Designing a minibinder against UPF0102 protein A2582_01510

How do you grip a surface that is greasy in one spot and charged in the next? That is the problem posed by our target, UPF0102 protein A2582_01510 from Candidatus Paceibacterota. The site spans strands, loops and a stretch of helix, and mixes aromatic rings and leucines with acidic and basic side chains. Covering the nonpolar parts can pay, but any polar group buried along the way needs a partner to replace its water.

Here is the target: MTGAIGEQIACDFLVKNGYQILDRNLVFKKHEIDLIALDKRHQELVFVEVKTRQTGQFGNPSNAVGKTKLKSLQYVAQQYLRTTDLRNLYRFDIIAVTPGGVEHFENVTWP

And here is our starting design, a 72-residue helical minibinder: MEYIDRLSPSQREVFIELIEIRLNEEDAIEKLRDILDSYLDPEDYRTVNHMIRIVRRTSPEELREIKARLEQ

Co-folded model of the target and the binder:
Amino acid sequence: MTGAIGEQIACDFLVKNGYQILDRNLVFKKHEIDLIALDKRHQELVFVEVKTRQTGQFGNPSNAVGKTKLKSLQYVAQQYLRTTDLRNLYRFDIIAVTPGGVEHFENVTWP
Amino acid sequence: MEYIDRLSPSQREVFIELIEIRLNEEDAIEKLRDILDSYLDPEDYRTVNHMIRIVRRTSPEELREIKARLEQ
């Protein structure tokens, strides 16, 4: 499964589950994010990393976000908030896409 | 280890203040956001953002329990 296909599957999944896609493939300086969505239920901005796997079982544990990646994600979040003048609370999620389906890991910044 | 056990003394004081605002003021969200925006350090901002998410999503009864634990 290609990354572009996995990303589209993640977008479709989020829309189906009550999110609004705000931006895709944003880059601030050298830091990037796959998706930015609005969780309409909680009114939270969600910065999403999409992981695609060619094989795997459902229920695999999500990986903790390392310190370097966390700093990169935080930079993107604060640049996005500043440039859009949004005052929303935010979180970081991972969406794992496999041929067998989609797993959504919410608020993964607590290793 | 529970989240509140990892907080510094100053972080505990901030969390208590945020909870008190949520429990004692109607339409507290604007005040909570103003407090968040006062933090310039990225890691402090991320920490307070997370605290406010907890405060908004947690029932008043549970918040009172959390506050009591923070004050111990």
């Amino acid at each position: 499964m290609t990354g572009a296909i996995g990303e589209q599957i993640a977008c479709d999944f989020l829309v189906k589950n009550g999110y609004q896609i705000l931006d895709r493939n944003l880059v601030f300086k050298k830091h990037e994010i796959d998706l930015i969505a609005l969780d309409k239920r909680h009114q939270e901005l969600v910065f999403v990393e999409v992981k695609t796997r060619q094989t795997g079982q459902f229920g695999n544990p999500s990986n903790a976000v390392g310190k370097t990646k966390l700093k990169s994600l935080q930079y993107v979040a604060q640049q996005y908030l500043r440039t859009t003048d949004l005052r929303n609370l935010y979180r970081f999620d991972i969406i794992a896409v496999t041929p067998g389906g989609v797993e959504h890991f919410e608020n993964v910044t607590w290793p | 280890m529970e989240y509140i056990d990892r907080l510094s003394p100053s972080q505990r004081e901030v969390f208590i203040e945020l909870i008190e605002i949520r429990l004692n003021e109607e339409d507290a969200i604007e005040k909570l956001r103003d407090i968040l925006d006062s933090y310039l350090d990225p890691e402090d901002y991320r920490t307070v953002n997370h605290m406010i998410r907890i405060v908004r999503r947690t029932s008043p009864e549970e918040l009172r329990e959390i506050k009591a634990r923070l004050e111990q």

Every structure and binding effect you will meet is computed, and none is measured. In the starting model, the binder's third helix lies by target Arg87, while its fourth reaches target residues including Glu44, Leu89, Tyr90 and Trp110. A script picks the changes, always in the binder, and we compare each variant with the parent sequence, meaning the best design so far.

1. We begin with D37L and R57Y. Binder Asp37 forms a salt bridge with target Arg87. Binder Arg57 forms one with target Glu44, and also rests against and hydrogen-bonds to His42. The pair is predicted to be highly damaging, so we keep the starting design. No reliable binding arrangement emerges. Losing both salt bridges is a plausible cause, though we cannot divide the blame.

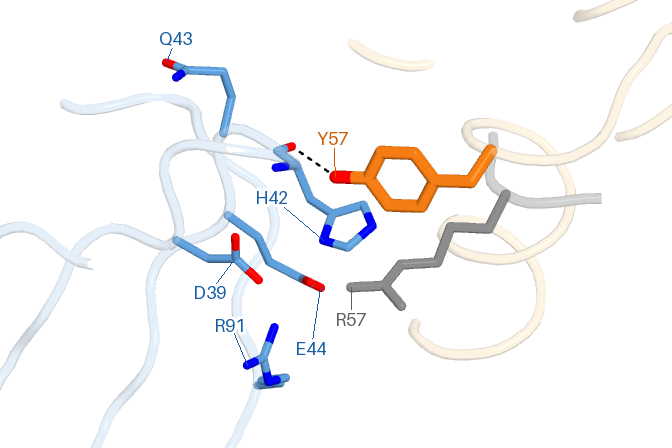
R57Y is shown near target His42, Glu44 and Arg91, with the old side chain in gray, the new one in orange and target residues in blue. Throughout, dashed lines are the polar contacts of just the one model drawn; the text goes by what most predictions agree on, which may be fewer bonds.

2. Next comes H50N. Binder His50, in the fourth helix, lies against target Trp110 and hydrogen-bonds to it. Computed binding goes down sharply, and the parent sequence stays. The model cannot place this variant with confidence. Perhaps this particular interface depends on the histidine's contact with the tryptophan, but we have no trustworthy structure to check.

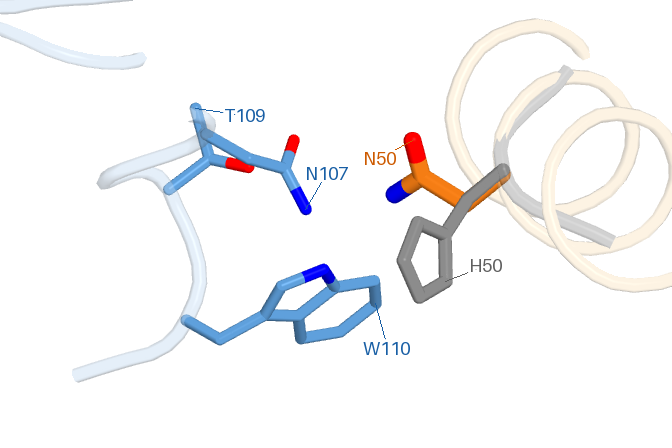
H50N is shown by target Asn107, Thr109 and Trp110, with the variant laid onto the earlier design's pose.

3. Now take R33M, in the third helix, where binder Arg33 leans on target Arg87. This is predicted to be advantageous, and it becomes the parent sequence. Met33 touches target Arg87, Asn88 and Leu89, although binder Glu30 loses its salt bridge to Arg87. Methionine probably suits this loop because it offers a flexible, nonpolar chain without putting one positive charge beside another.

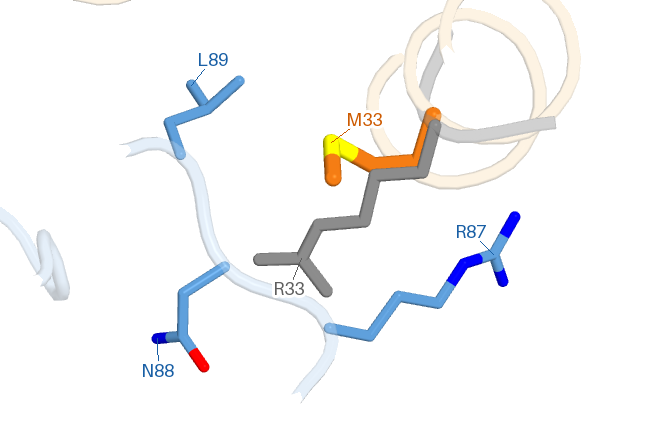
R33M is shown with target Arg87, Asn88 and Leu89.

4. This variant combines I29Y and T47V. Binder Ile29 has no consistent contact with the target, and Thr47 only grazes target Trp110. We get what is expected to be a stronger binder, and carry both changes forward. Tyr29 hydrogen-bonds to the backbone of target Arg87, while Val47 still only brushes Trp110. The added bond is a tempting explanation, but neither change is tested alone.

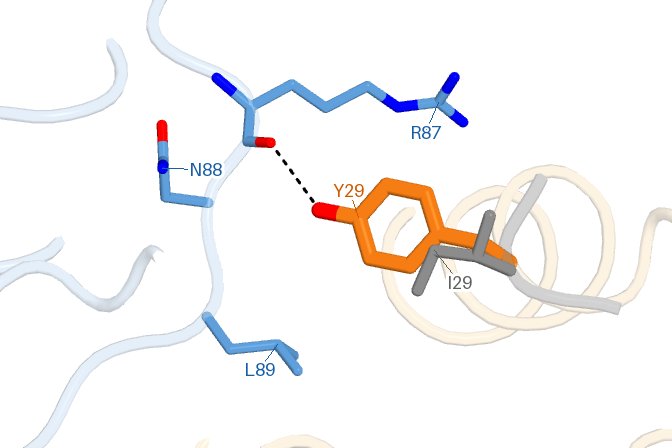
I29Y is shown beside target Arg87, Asn88 and Leu89.

5. Consider E30D with M33Q. Binder Glu30 now hardly reaches target Arg87, whereas Met33 sits against Arg87, Asn88 and Leu89. The combination is predicted to be strongly deleterious, and we drop it. There is no dependable model of the complex. A polar amide may be a poor substitute for methionine next to a leucine, though the shorter acid at position 30 could also contribute.

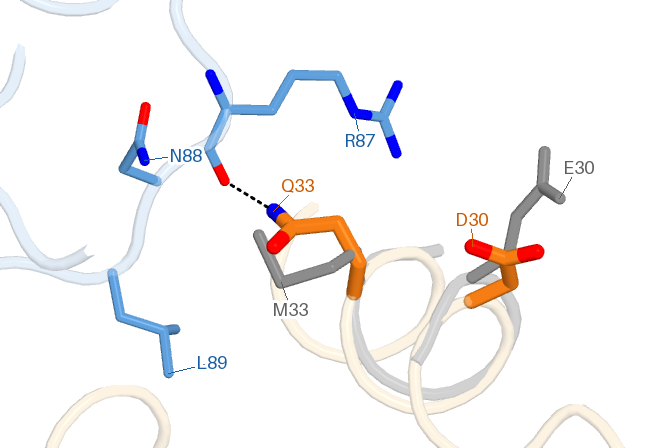
M33Q and E30D are shown near target Arg87, Asn88 and Leu89.

6. We turn to Y45Q in the fourth helix, where the ring of binder Tyr45 rests on target Tyr90. Computed binding goes down, so tyrosine stays. Gln45 hydrogen-bonds to target Gln78 instead. Elsewhere, binder Arg46 gains contact with target Trp110, and binder Asn49 loses touch with target Leu89. An exposed hydrogen bond, competing with water, apparently does not repay the lost aromatic contact.

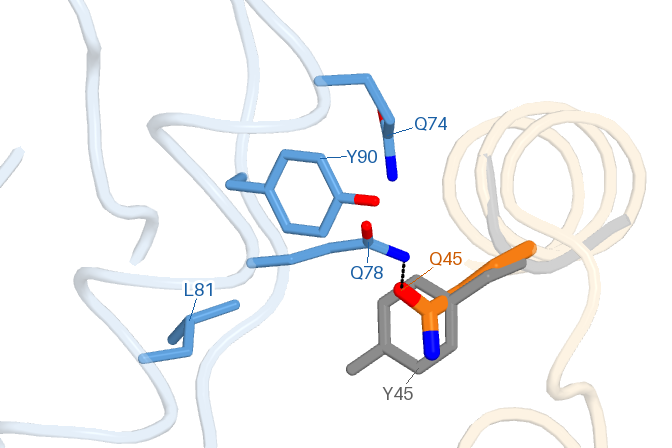
Y45Q is shown with target Gln74, Gln78, Leu81 and Tyr90.

7. Here are D37K and R46L together. Binder Asp37 pairs with target Arg87, while binder Arg46 lies along target Leu70 and Gln74 and hydrogen-bonds to the backbone of Thr109. A much weaker binder is expected, and neither change is kept. Lys37 puts a positive charge near Arg87, and binder Met33 loses contact with target Arg87 and Asn88. Leu46 touches target Leu70, Gln74 and Tyr90, but its side chain cannot hydrogen-bond. Both the repulsion and the missing bond could be responsible.

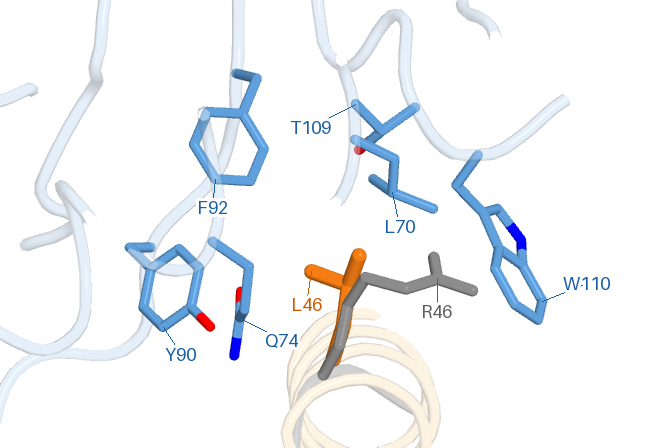
R46L is shown among target Leu70, Gln74, Tyr90 and Thr109.

8. What about D37V with H50F? Binder Asp37 has its salt bridge to target Arg87, and binder His50 sits against target Trp110. The pair is predicted to be damaging, leaving the parent sequence in place. Val37 makes no lasting target contact, while Phe50 covers target Trp110 and Pro111. The wider nonpolar contact may fail to offset the lost salt bridge, or phenylalanine may itself be unhelpful.

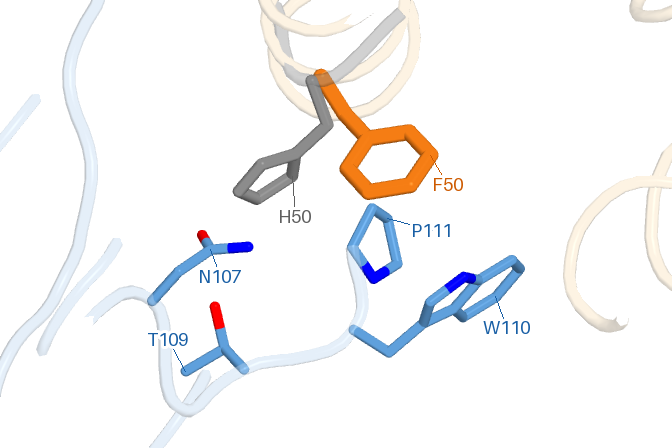
H50F is shown near target Asn107, Trp110 and Pro111.

9. Next is L36V, in the third helix, where binder Leu36 makes only glancing contact with target Leu89. Computed binding falls steeply, and we retain leucine. Val36 has no regular target contact, and binder Tyr3 comes away from target Trp110. These contacts hardly explain so large an effect. Valine, shorter and less comfortable in a helix, may disturb the binder's own packing.

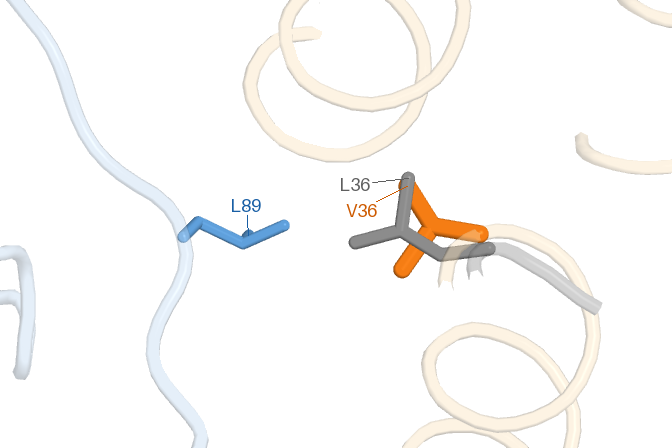
L36V is shown opposite target Leu89.

10. Now we have R46H and N49D. Binder Arg46 touches target Leu70 and Gln74 and bonds to the Thr109 backbone. Binder Asn49 touches target Leu89 and Tyr90 and bonds to the Tyr90 backbone. This variant is predicted to be severely deleterious and is set aside. It yields no convincing complex. Histidine lacks arginine's reach, and aspartate lacks asparagine's hydrogen-bond donor, so either might break a link to the target backbone.

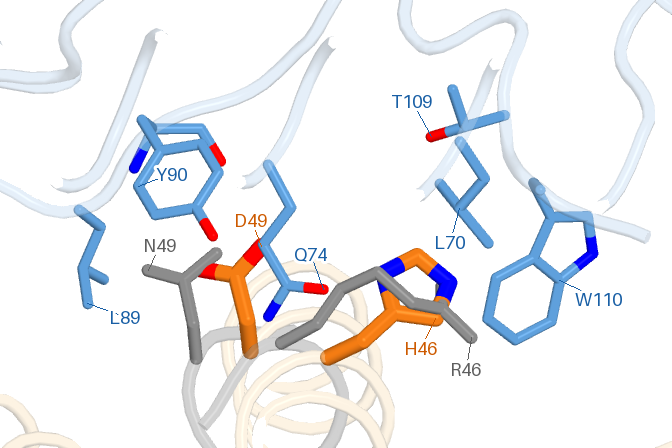
R46H and N49D are shown with target Leu70, Gln74, Leu89, Tyr90 and Thr109.

11. We return to H50N, now in a binder carrying Tyr29, Met33 and Val47, where His50 rests on target Trp110 without its original hydrogen bond. This time computed binding goes up, giving us a new parent sequence. Asn50 keeps the Trp110 contact and hydrogen-bonds to target Asn107, which binder Arg53 releases. Compare variant 2: the same change has the opposite predicted effect. Possibly the intervening changes steady the interface enough for the smaller amide to find its partner.

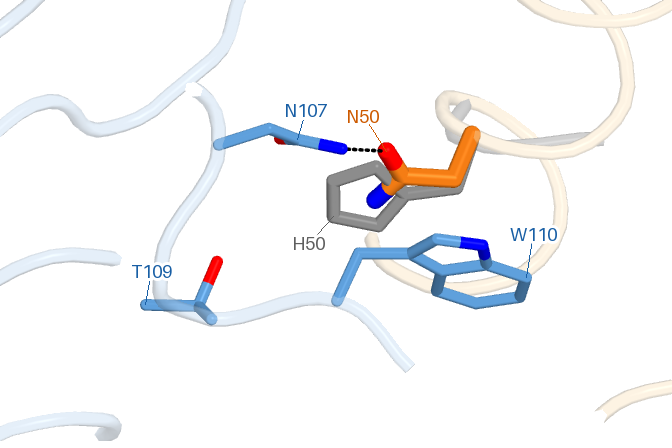
H50N is shown with target Asn107, Thr109 and Trp110.

12. The next pair is Y45R and R46K. Binder Tyr45 lies against target Gln78 and Tyr90, and binder Arg46 retains its contacts with target Leu70, Gln74 and the Thr109 backbone. The result is expected to be a far weaker binder, so we discard it. The binder shifts, and its Tyr3 leaves target Pro111. Arg45 finds no stable partner, while Lys46 merely skims target Leu70, Gln74 and Tyr90. Positive charge alone seems insufficient here, although the two changes cannot be separated.

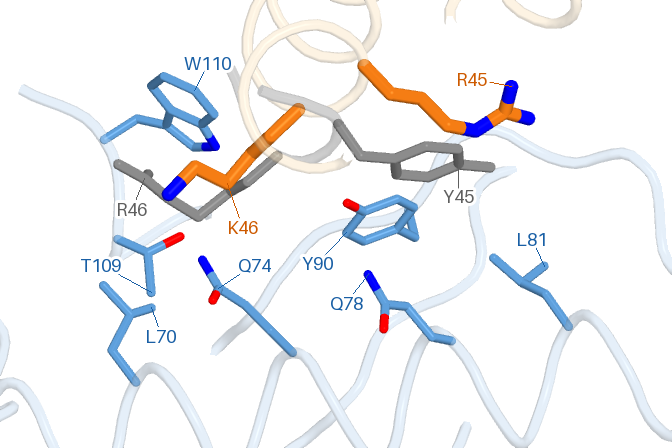
R46K and Y45R are shown near target Leu70, Gln74, Gln78, Tyr90 and Thr109.

13. Take R53Y, in the fourth helix. Binder Arg53 forms a salt bridge with target Glu44 and lies against Leu89 and the similarly charged Arg91. The change is predicted to be very damaging, and arginine remains. Tyr53 touches target Glu44 and Asn107. Binder Arg57 gains salt bridges to target Asp39 and Glu106, and binder Arg56 bonds to the backbone of target His42, but binder Arg46 loses its bond to target Thr109. These gains apparently cannot replace a side chain that both pairs with Glu44 and covers Leu89.

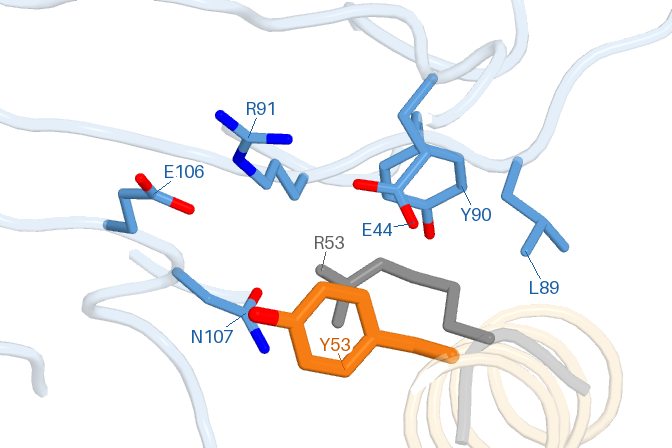
R53Y is shown among target Glu44, Leu89, Arg91 and Asn107.

14. Now for E30I with N50G. Binder Glu30 scarcely meets target Arg87, while binder Asn50 bonds to target Asn107 and touches Trp110. Computed binding drops a long way, and the parent sequence stands. The binder adopts a different pose, with Ile30 against target Gly66 and Lys67, and Gly50 making no sustained contact. Glycine removes a contacting side chain and may loosen the helix, though isoleucine could also encourage the move.

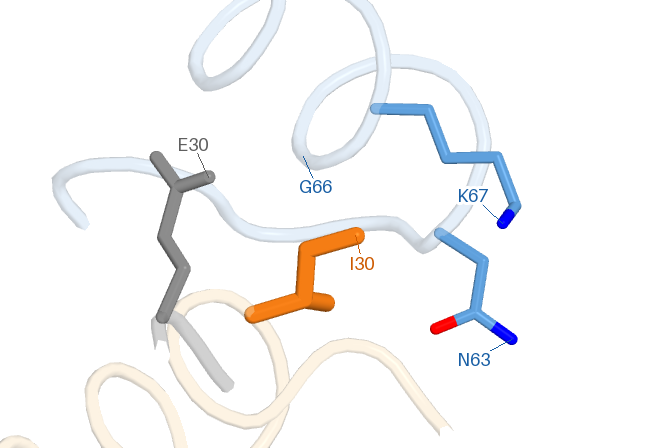
E30I is shown near target Asn63, Gly66 and Lys67, with the old binder laid onto the new pose.

15. Over in the first helix we have Y3L, where binder Tyr3 covers target Trp110 and Pro111. This is predicted to be deleterious, so we keep tyrosine. Leu3 touches only Trp110. Binder Arg46 and Arg53 gain hydrogen bonds to the target's Pro111 backbone and Asn107, respectively. However, binder Tyr29 loses its bond to target Arg87, and binder Met33 and Tyr45 lose contact with target Asn88 and Gln78. The broader ring may help seat the whole binder.

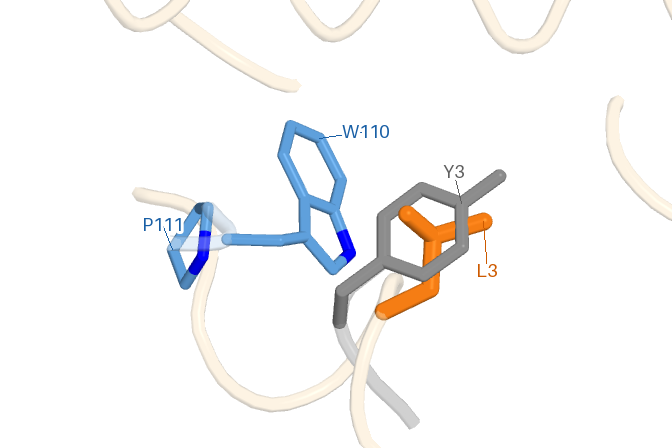
Y3L is shown beside target Trp110 and Pro111.

16. Consider N49Y, in the fourth helix. Binder Asn49 nestles against target Tyr90 and hydrogen-bonds to its backbone. A much weaker binder is expected, and we keep asparagine. The model offers no credible placement. A bulky ring probably cannot fit where the small amide reaches the backbone.

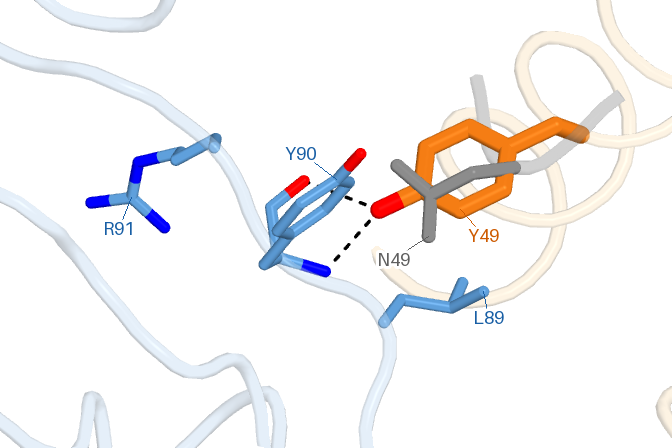
N49Y is shown near target Leu89, Tyr90 and Arg91.

The best design overall is variant 11, carrying I29Y, R33M, T47V and H50N. It is predicted to bind far better than the starting design, and its interface is modelled with confidence.

Here is its sequence: MEYIDRLSPSQREVFIELIEIRLNEEDAYEKLMDILDSYLDPEDYRVVNNMIRIVRRTSPEELREIKARLEQ

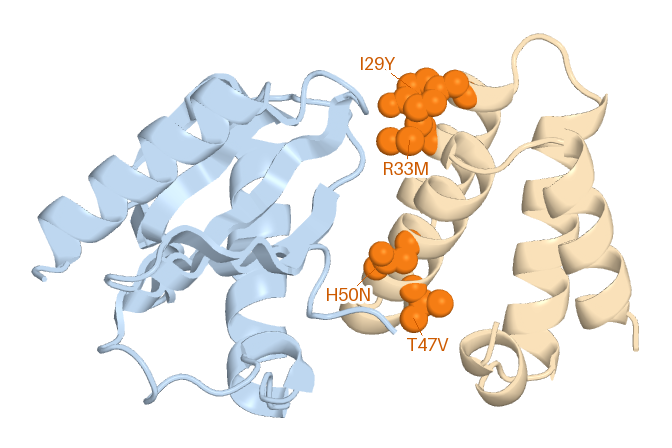
The whole final complex is shown with the target in pale blue, the binder in pale orange and the side chains that differ from the start as orange spheres.

So what does this target want? Along the binder's third helix, the predictions favor flexible, nonpolar Met33 against the target's Arg87 to Leu89 loop, with leucine retained at position 36. The preferred design also has Asp34 and Asp37 pairing with target Arg87, and Tyr29 bonding to its backbone, although none of these is tested alone.

Along the fourth helix, they favor aromatic Tyr45 on target Tyr90, small polar Asn49 at that residue's backbone, and positively charged Arg53 at target Glu44. Binder Arg57 shares that acid, and binder Arg46 reaches the target's Thr109 backbone, though our evidence for both comes from paired changes. Around target Trp110, the favored arrangement has the binder's Tyr3 ring, nonpolar Val47 and Ile54, and Asn50, whose predicted benefit depends on the surrounding sequence.

The predictions argue against giving up the charge pairs at target Arg87 and Glu44, replacing the rings at binder positions 3 and 45, or crowding position 49 with a large side chain.